Fitting a minibinder to a DUF2384 protein

How does a small helical protein cover a surface where oily side chains lie among charged ones? Burying nonpolar surface is generally favorable, but stripping water from a charge is costly unless a partner replaces it. That is the problem posed by this mostly helical site on our target, a DUF2384 domain-containing protein from Burkholderia. All structures and binding outcomes here are computed, not measured.

Here is the target: MDPDTTHTSTPPSSLDQFISSLNDPGGANSMISARRFAVALQIDMPTLAQLAGVDRNAVRSERMQRFLQDAIKVIQAAADVSGDVQRALSWYRNEPLSTFDDKTAEQLVSDGRADDLLRYIFALREGAAG

And here is the starting binder, 68 residues long: SSRRERAREVFQEFFRLYERTRNPDEIFEEFRRQGVDPEILRAVLRRLEFFAGGVAEEAEEAFRRYLQ

Folding the sequences together gives this model.
Amino acid sequence: MDPDTTHTSTPPSSLDQFISSLNDPGGANSMISARRFAVALQIDMPTLAQLAGVDRNAVRSERMQRFLQDAIKVIQAAADVSGDVQRALSWYRNEPLSTFDDKTAEQLVSDGRADDLLRYIFALREGAAG
Amino acid sequence: SSRRERAREVFQEFFRLYERTRNPDEIFEEFRRQGVDPEILRAVLRRLEFFAGGVAEEAEEAFRRYLQ
Repeated sequence: MDPDTTHTSTPPSSLDQFISSLNDPGGANSMISARRFAVALQIDMPTLAQLAGVDRNAVRSERMQRFLQDAIKVIQAAADVSGDVQRALSWYRNEPLSTFDDKTAEQLVSDGRADDLLRYIFALREGAAG
Repeated sequence: SSRRERAREVFQEFFRLYERTRNPDEIFEEFRRQGVDPEILRAVLRRLEFFAGGVAEEAEEAFRRYLQ
């Protein structure tokens, strides 16, 4: 047994580690694991399916993959601007966004509005440039 | 750009200081001592509004005092 107890005691060192943890181990074609995503966000698979708008037996569908890609893009953009992946995950699930009718980022991605949210995050980043 | 990177750095520093002090007035005075450009502070406030709205309200009030 590995004495390091690595599953919970090692903080993720970067956004790259978070993204890498989501790859489907059996997939050579860059497939994202819905199950690993659900674990990372601390939700169950039925909830993930509902958020993605897919039937419970369609979690390997193209629709689920597009949803996961959109969610990851939003989380990645938020972590890049905020500098902290754990804060980005909490924000994604919990922060009501007044600019978006007090919806969370999770709700916006579920509603198909990830591109609107990404445009806002990128504009926020660019505002510091000048 | 260097300004974008600076805003990210100062935002992270604001949040670290806020966790310890809970006092945005003290934080803005520290940034004054460091010579942080007020335009960078405005960018930080916009990020606070988006990422931490509860903190943002308090910080916005303190920033208005800081500018006076």

The binder meets the target mainly through its first and third helices. Each trial makes a substitution in the current lead, meaning the best design so far.

Trial 1 is Gln12Leu, and compared with the current lead, this binder shows a loss of predicted affinity. On the binder's first helix, Gln12 rests against the target's Gly83 and hydrogen bonds to its backbone. Leucine keeps the contact, but its side chain cannot make the bond, which probably accounts for the loss.

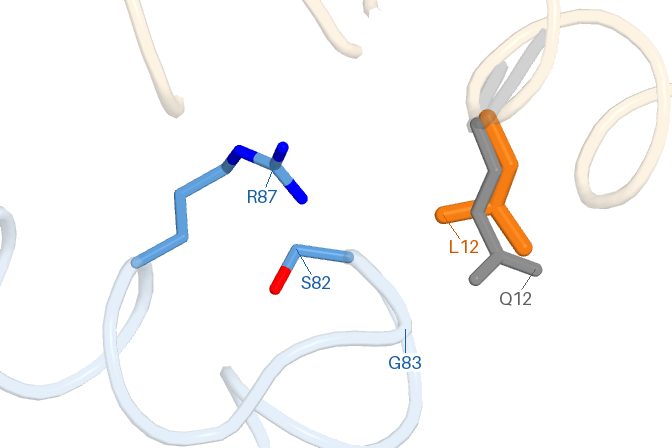
Gln12Leu is shown near target Ser82, Gly83 and Arg87, with the old side chain gray, the new one orange and the target's residues blue. Here and below, any dashes link polar atoms that lie close in one sampled model; the description keeps to bonds found in a majority of the models.

In trial 2, due to Phe51Leu, the modelled interaction is undermined. Phe51, on the third helix, lies against the target's Ala78, Val81 and Trp91. Leucine trades Ala78 for Ser82, and binder Arg8 gains a salt bridge to target Asp80. Even so, the smaller side chain seems a poorer fit than the ring.

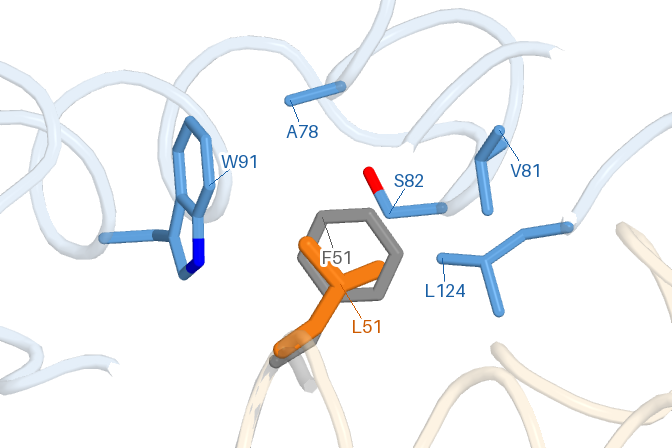
Phe51Leu is shown among target Ala78, Val81, Ser82, Trp91 and Leu124.

In trial 3, owing to Phe50Asn, the complex is predicted to weaken greatly. Phe50, also on the third helix, nestles among the target's Trp91, Leu97, Leu117, Tyr120, Ile121 and Leu124, while its backbone hydrogen bonds to Trp91. With asparagine, the binder cannot be placed reliably. A small polar amide is presumably ill suited to this hydrophobic pocket.

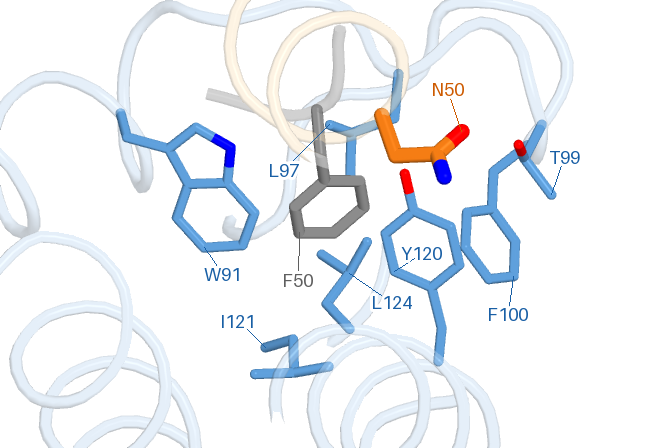
Phe50Asn is shown with target residues including Trp91, Leu97, Tyr120, Ile121 and Leu124.

Trial 4 is Gly53Asn, which, from what the model says, likely has little effect on binding. This position on the fourth helix hydrogen bonds to target Glu95 through its backbone, and asparagine preserves that bond. We keep glycine.

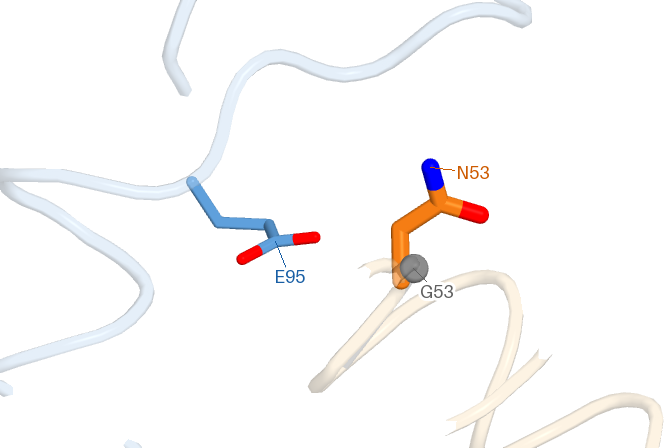
Gly53Asn is shown beside target Glu95.

For the Phe51Ile variant in trial 5, the predicted strength of binding shrinks sharply. No dependable bound structure emerges, so we cannot follow the contacts with target Ala78, Val81 and Trp91. Isoleucine fares worse than its isomer leucine, suggesting that shape matters here as well as oiliness, and that branching next to the backbone fits badly.

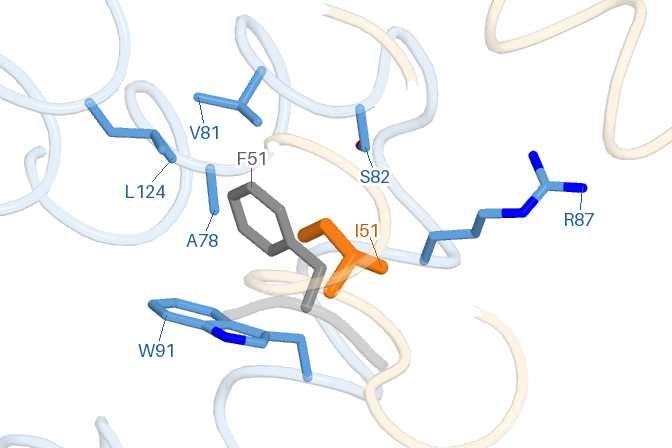
Phe51Ile is shown with target residues including Ala78, Val81 and Trp91.

Trial 6 checks Gly53Tyr, and predicted affinity goes down. The backbone bond to target Glu95 survives, binder Arg4 adds packing against target Glu126, and binder Glu19 gains a salt bridge to target Arg87. These contacts do not explain the loss. Since asparagine is tolerated, tyrosine's bulk may be the trouble.

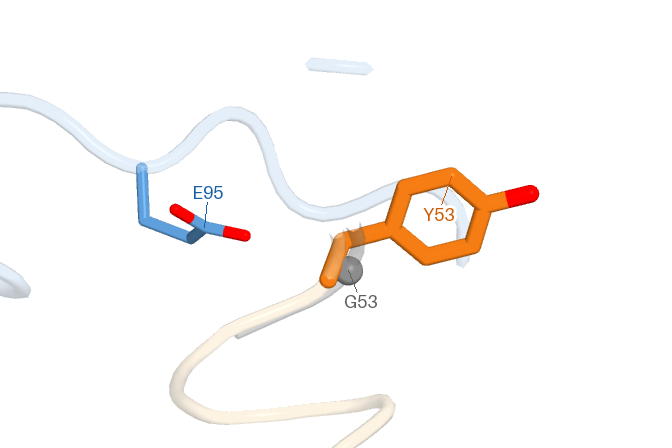
Gly53Tyr is shown beside target Glu95.

Trial 7 is Ala7Gln, and relative to the current lead, the binder loses predicted affinity. Ala7, on the first helix, only grazes target Ala128. Glutamine brushes target Arg125 instead, and binder Ala43 loses its contact with Ala128. Perhaps the longer side chain disturbs how the helices settle there.

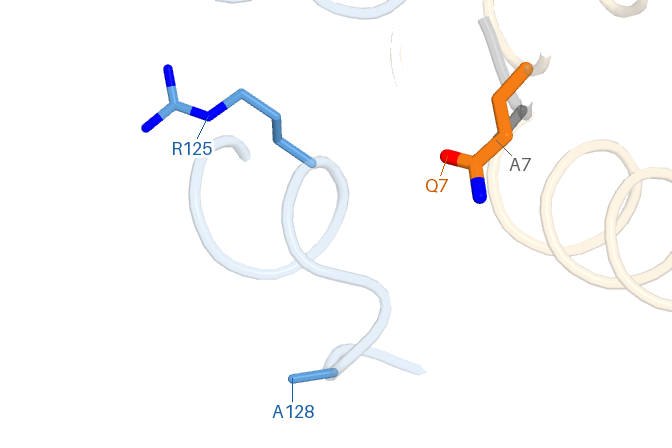
Ala7Gln is shown near target Arg125 and Ala128.

In trial 8, due to Phe15Lys, the computed interaction is severely undermined. Phe15, on the first helix, lies against target Arg87, and the lysine variant yields no trustworthy placement. Aromatic rings pair well with arginine's flat, positive end, whereas lysine would be expected to repel it.

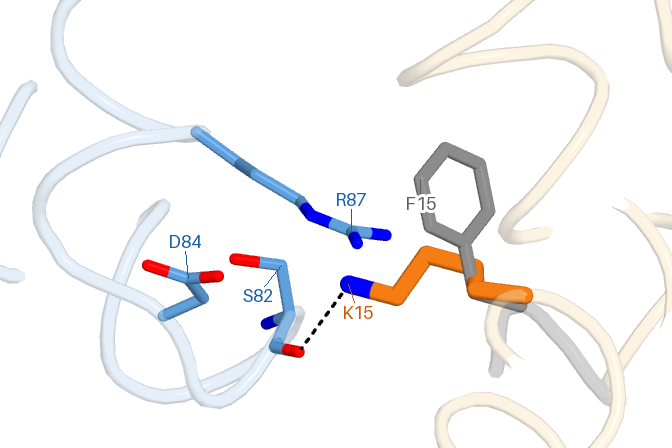
Phe15Lys is shown near target Ser82, Asp84 and Arg87.

In trial 9, owing to Phe50Arg, the modelled complex weakens drastically. The ring's contacts around target Trp91 and Leu124 give way to an uncertain binding geometry. Arginine is far larger than asparagine yet also fares badly, so this pocket appears to need nonpolar character, and size alone will not do.

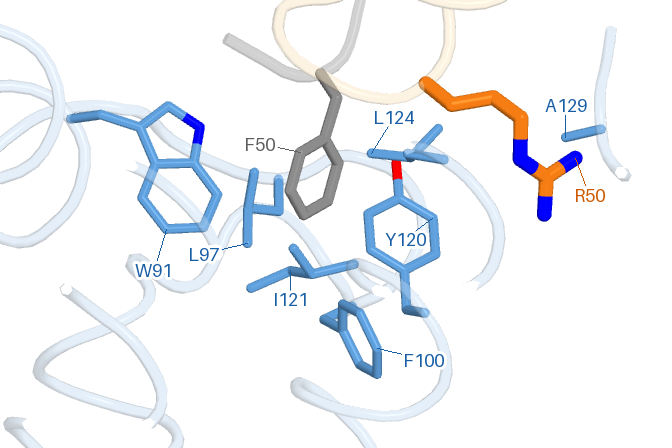
Phe50Arg is shown with target residues including Trp91, Leu97, Phe100, Tyr120 and Leu124.

Trial 10 is Arg47Phe, which, according to the model, likely enhances binding. Arg47, on the third helix, touches target Val81 and Leu124 and hydrogen bonds to the Val81 backbone. Phenylalanine gives up the bond, keeps the packing and also reaches target Arg125. A neutral ring plausibly suits this oily patch, with its positive neighbor, better than another positive charge does.

Elsewhere, binder Arg4 now touches target Ala129, binder Phe11 touches Val81, and binder Gln12 moves its hydrogen bond from the backbone of target Gly83 to that of Val81. We carry Arg47Phe forward.

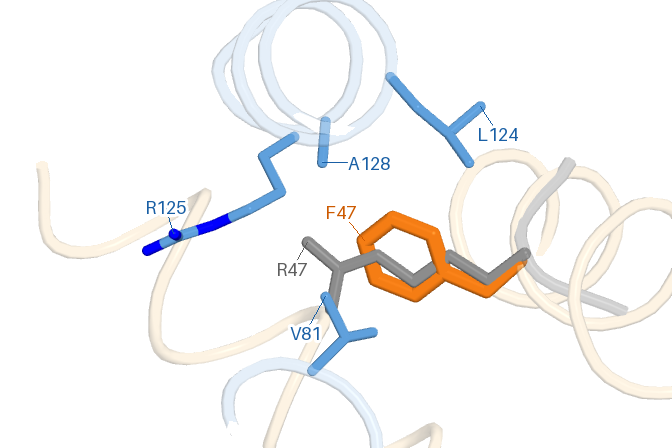
Arg47Phe is shown among target Val81, Leu124, Arg125 and Ala128.

For the Ala52Leu variant in trial 11, the expected strength of binding shrinks. In this binder loop, either residue only skims target Glu95, so the added hydrophobic bulk apparently finds no partner. Binder Arg3 also loses its contact with target Ala129, which may contribute.

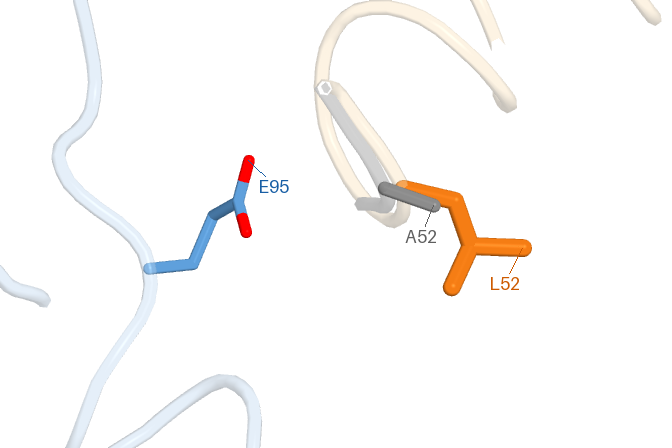
Ala52Leu is shown beside target Glu95.

Trial 12 checks Gly54Lys, and predicted affinity stays about level. This glycine on the fourth helix has only a glancing contact with target Glu95, and lysine forms no lasting one, despite its opposite charge. Binder Arg3 gains a hydrogen bond to the backbone of target Ala129, while binder Phe51 loses touch with target Ile121. The current lead stands.

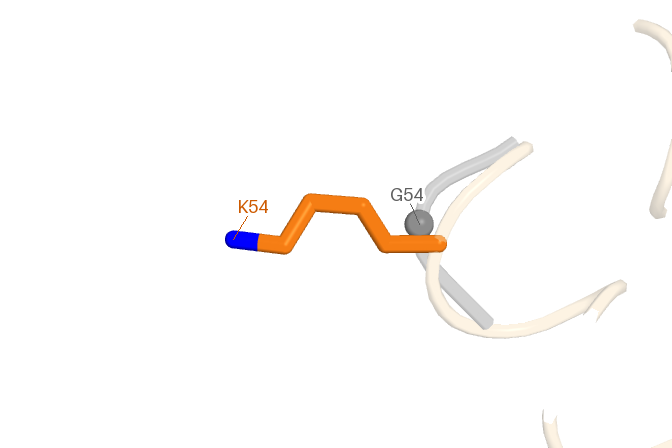
Gly54Lys is shown with no target residue close enough to draw.

Trial 13 is Phe15Trp, and against the current lead, this binder shows a gain in predicted affinity. Tryptophan lies against target Arg87 just as phenylalanine does, so no new partner explains the gain. Its broader, electron-rich ring may make a better cation–pi interaction, the attraction between a positive group and an aromatic face. Phe15Trp joins Arg47Phe in the current lead.

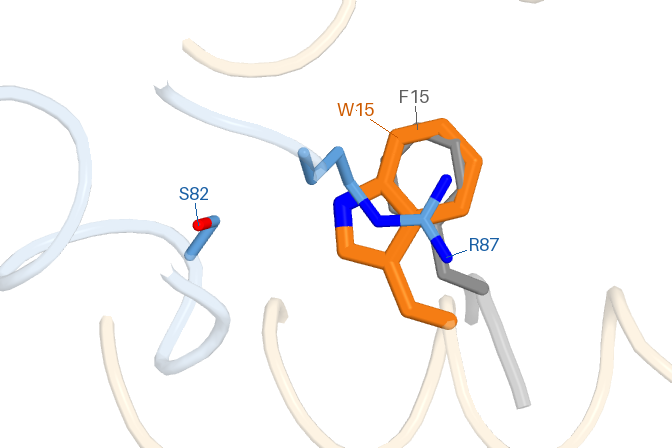
Phe15Trp is shown near target Ser82 and Arg87.

In trial 14, due to Glu9Ala, the predicted interaction suffers. Neither residue at this first-helix position keeps a contact with the target, and binder Arg3 even gains a hydrogen bond to the backbone of target Ala129. The contacts leave this result unexplained.

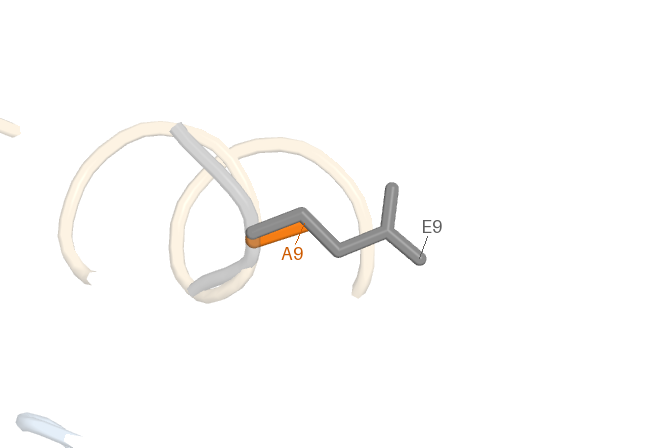
Glu9Ala is shown with no target residue near enough to include.

In trial 15, owing to Phe47Leu, the complex is expected to weaken greatly. Leucine still meets target Val81 and Leu124 but no longer reaches Arg125. The original arginine lacks that contact too, so the advantage of phenylalanine may lie in a flat ring that spans the whole patch.

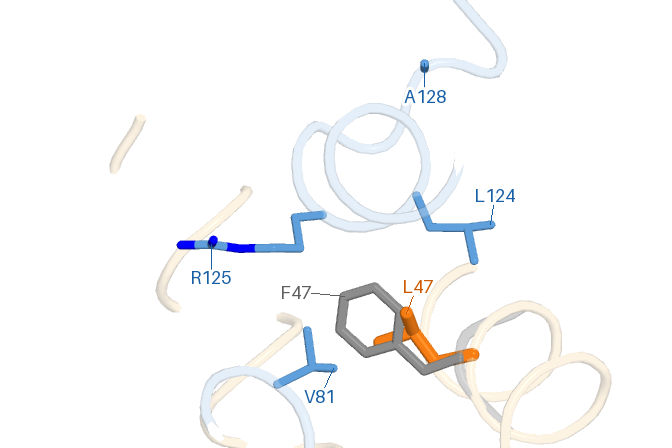
Phe47Leu is shown among target Val81, Leu124, Arg125 and Ala128.

For the Arg8Tyr variant in trial 16, computed binding strength falls. In the current lead, Arg8 on the first helix hydrogen bonds to the backbone of target Asp80 and lies against target Arg125, despite their like charges. Tyrosine touches target Asp80, Val81 and Arg125, and hydrogen bonds to Arg125 instead. That looks attractive locally, but binder Phe47 loses Arg125 and binder Phe51 loses target Ile121. Those losses, with the Asp80 bond, may outweigh the gains.

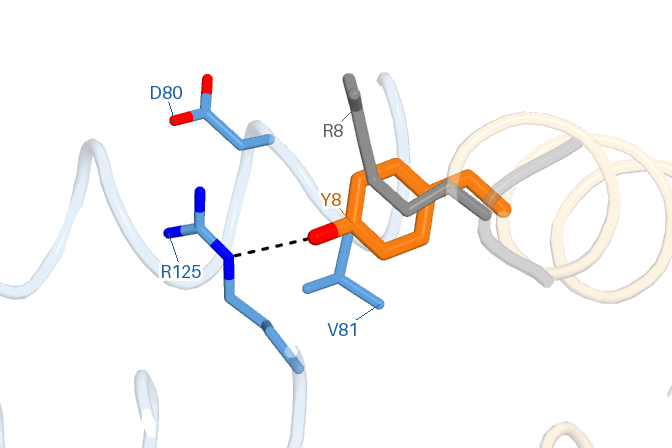
Arg8Tyr is shown near target Asp80, Val81 and Arg125.

Trial 17 checks Trp15Glu, and predicted affinity drops steeply. Glutamate stays against target Arg87 and forms a salt bridge with it, but binder Glu19 loses its own bridge to that arginine. The binder seems to have merely swapped one ion pair for another while giving up the ring.

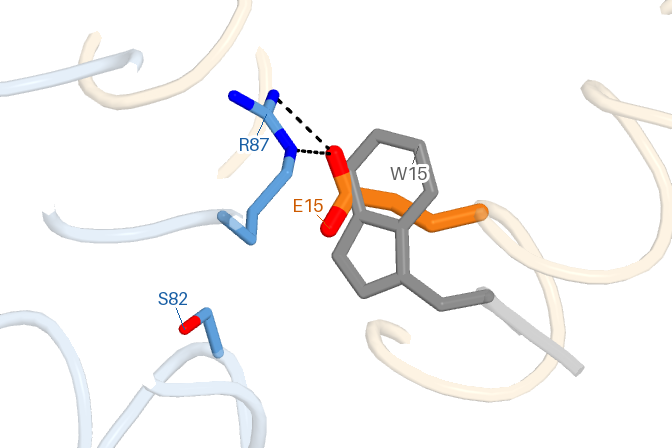
Trp15Glu is shown near target Ser82 and Arg87.

Trial 18 is Trp15Lys, which, by the model's account, likely diminishes binding a great deal. Lysine still touches target Arg87 but puts a like charge beside it. Binder Phe47 and Phe51 also lose target Arg125 and Ile121, respectively. Since either charge fares badly at position 15, losing the ring probably matters beyond any repulsion.

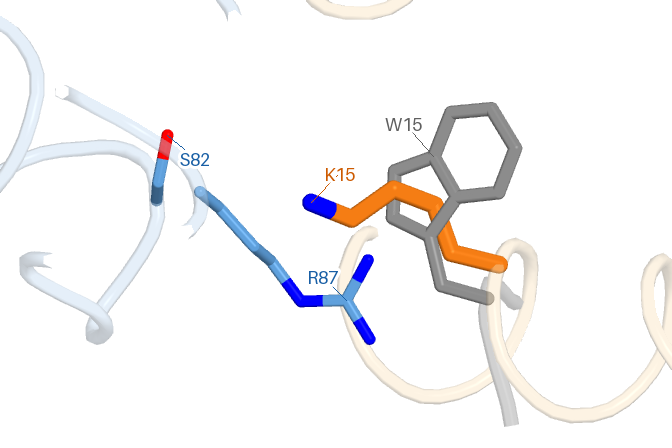
Trp15Lys is shown near target Ser82 and Arg87, with the old binder laid onto the new pose.

Trial 19 is Trp15Tyr, and compared with the current lead, the binder shows lower predicted affinity. Tyrosine keeps the contact with target Arg87, and the loss is smaller than with glutamate or lysine. That fits a preference for an aromatic face, with tryptophan offering the broadest.

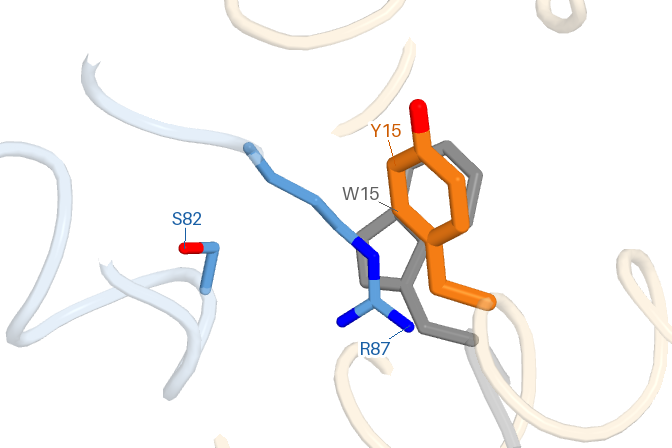
Trp15Tyr is shown near target Ser82 and Arg87.

The best design overall is therefore Phe15Trp/Arg47Phe. It is predicted to bind far better than the starting design, and its interface is modelled with confidence.

Here is its sequence: SSRRERAREVFQEFWRLYERTRNPDEIFEEFRRQGVDPEILRAVLRFLEFFAGGVAEEAEEAFRRYLQ

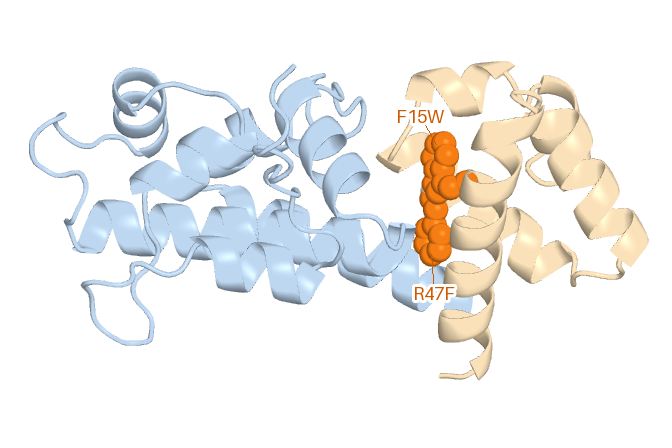
The whole final complex is shown with the target pale blue, the binder pale orange and the Phe15Trp/Arg47Phe side chains as orange spheres.

So what does this target want? The predictions favor aromatic rings at the heart of the interface. On the binder's third helix, Phe50 fills the hydrophobic pocket around target Trp91, Leu97 and Tyr120, Phe51 covers target Ala78, Val81, Trp91 and Ile121, and Phe47 spans target Val81, Leu124 and Arg125. On the first helix, tryptophan at position 15 is the best partner tried for target Arg87.

Around those rings, the predictions favor keeping binder Arg8 and Gln12, whose polar side chains hydrogen bond to the target's backbone, and keeping small residues at binder positions 7, 52 and 53. They argue against polar or charged residues at binder position 50, either charge at 15, and aliphatic replacements at 47 or 51. Above all, they discourage trading a well-placed ring or its packing for an extra salt bridge or hydrogen bond.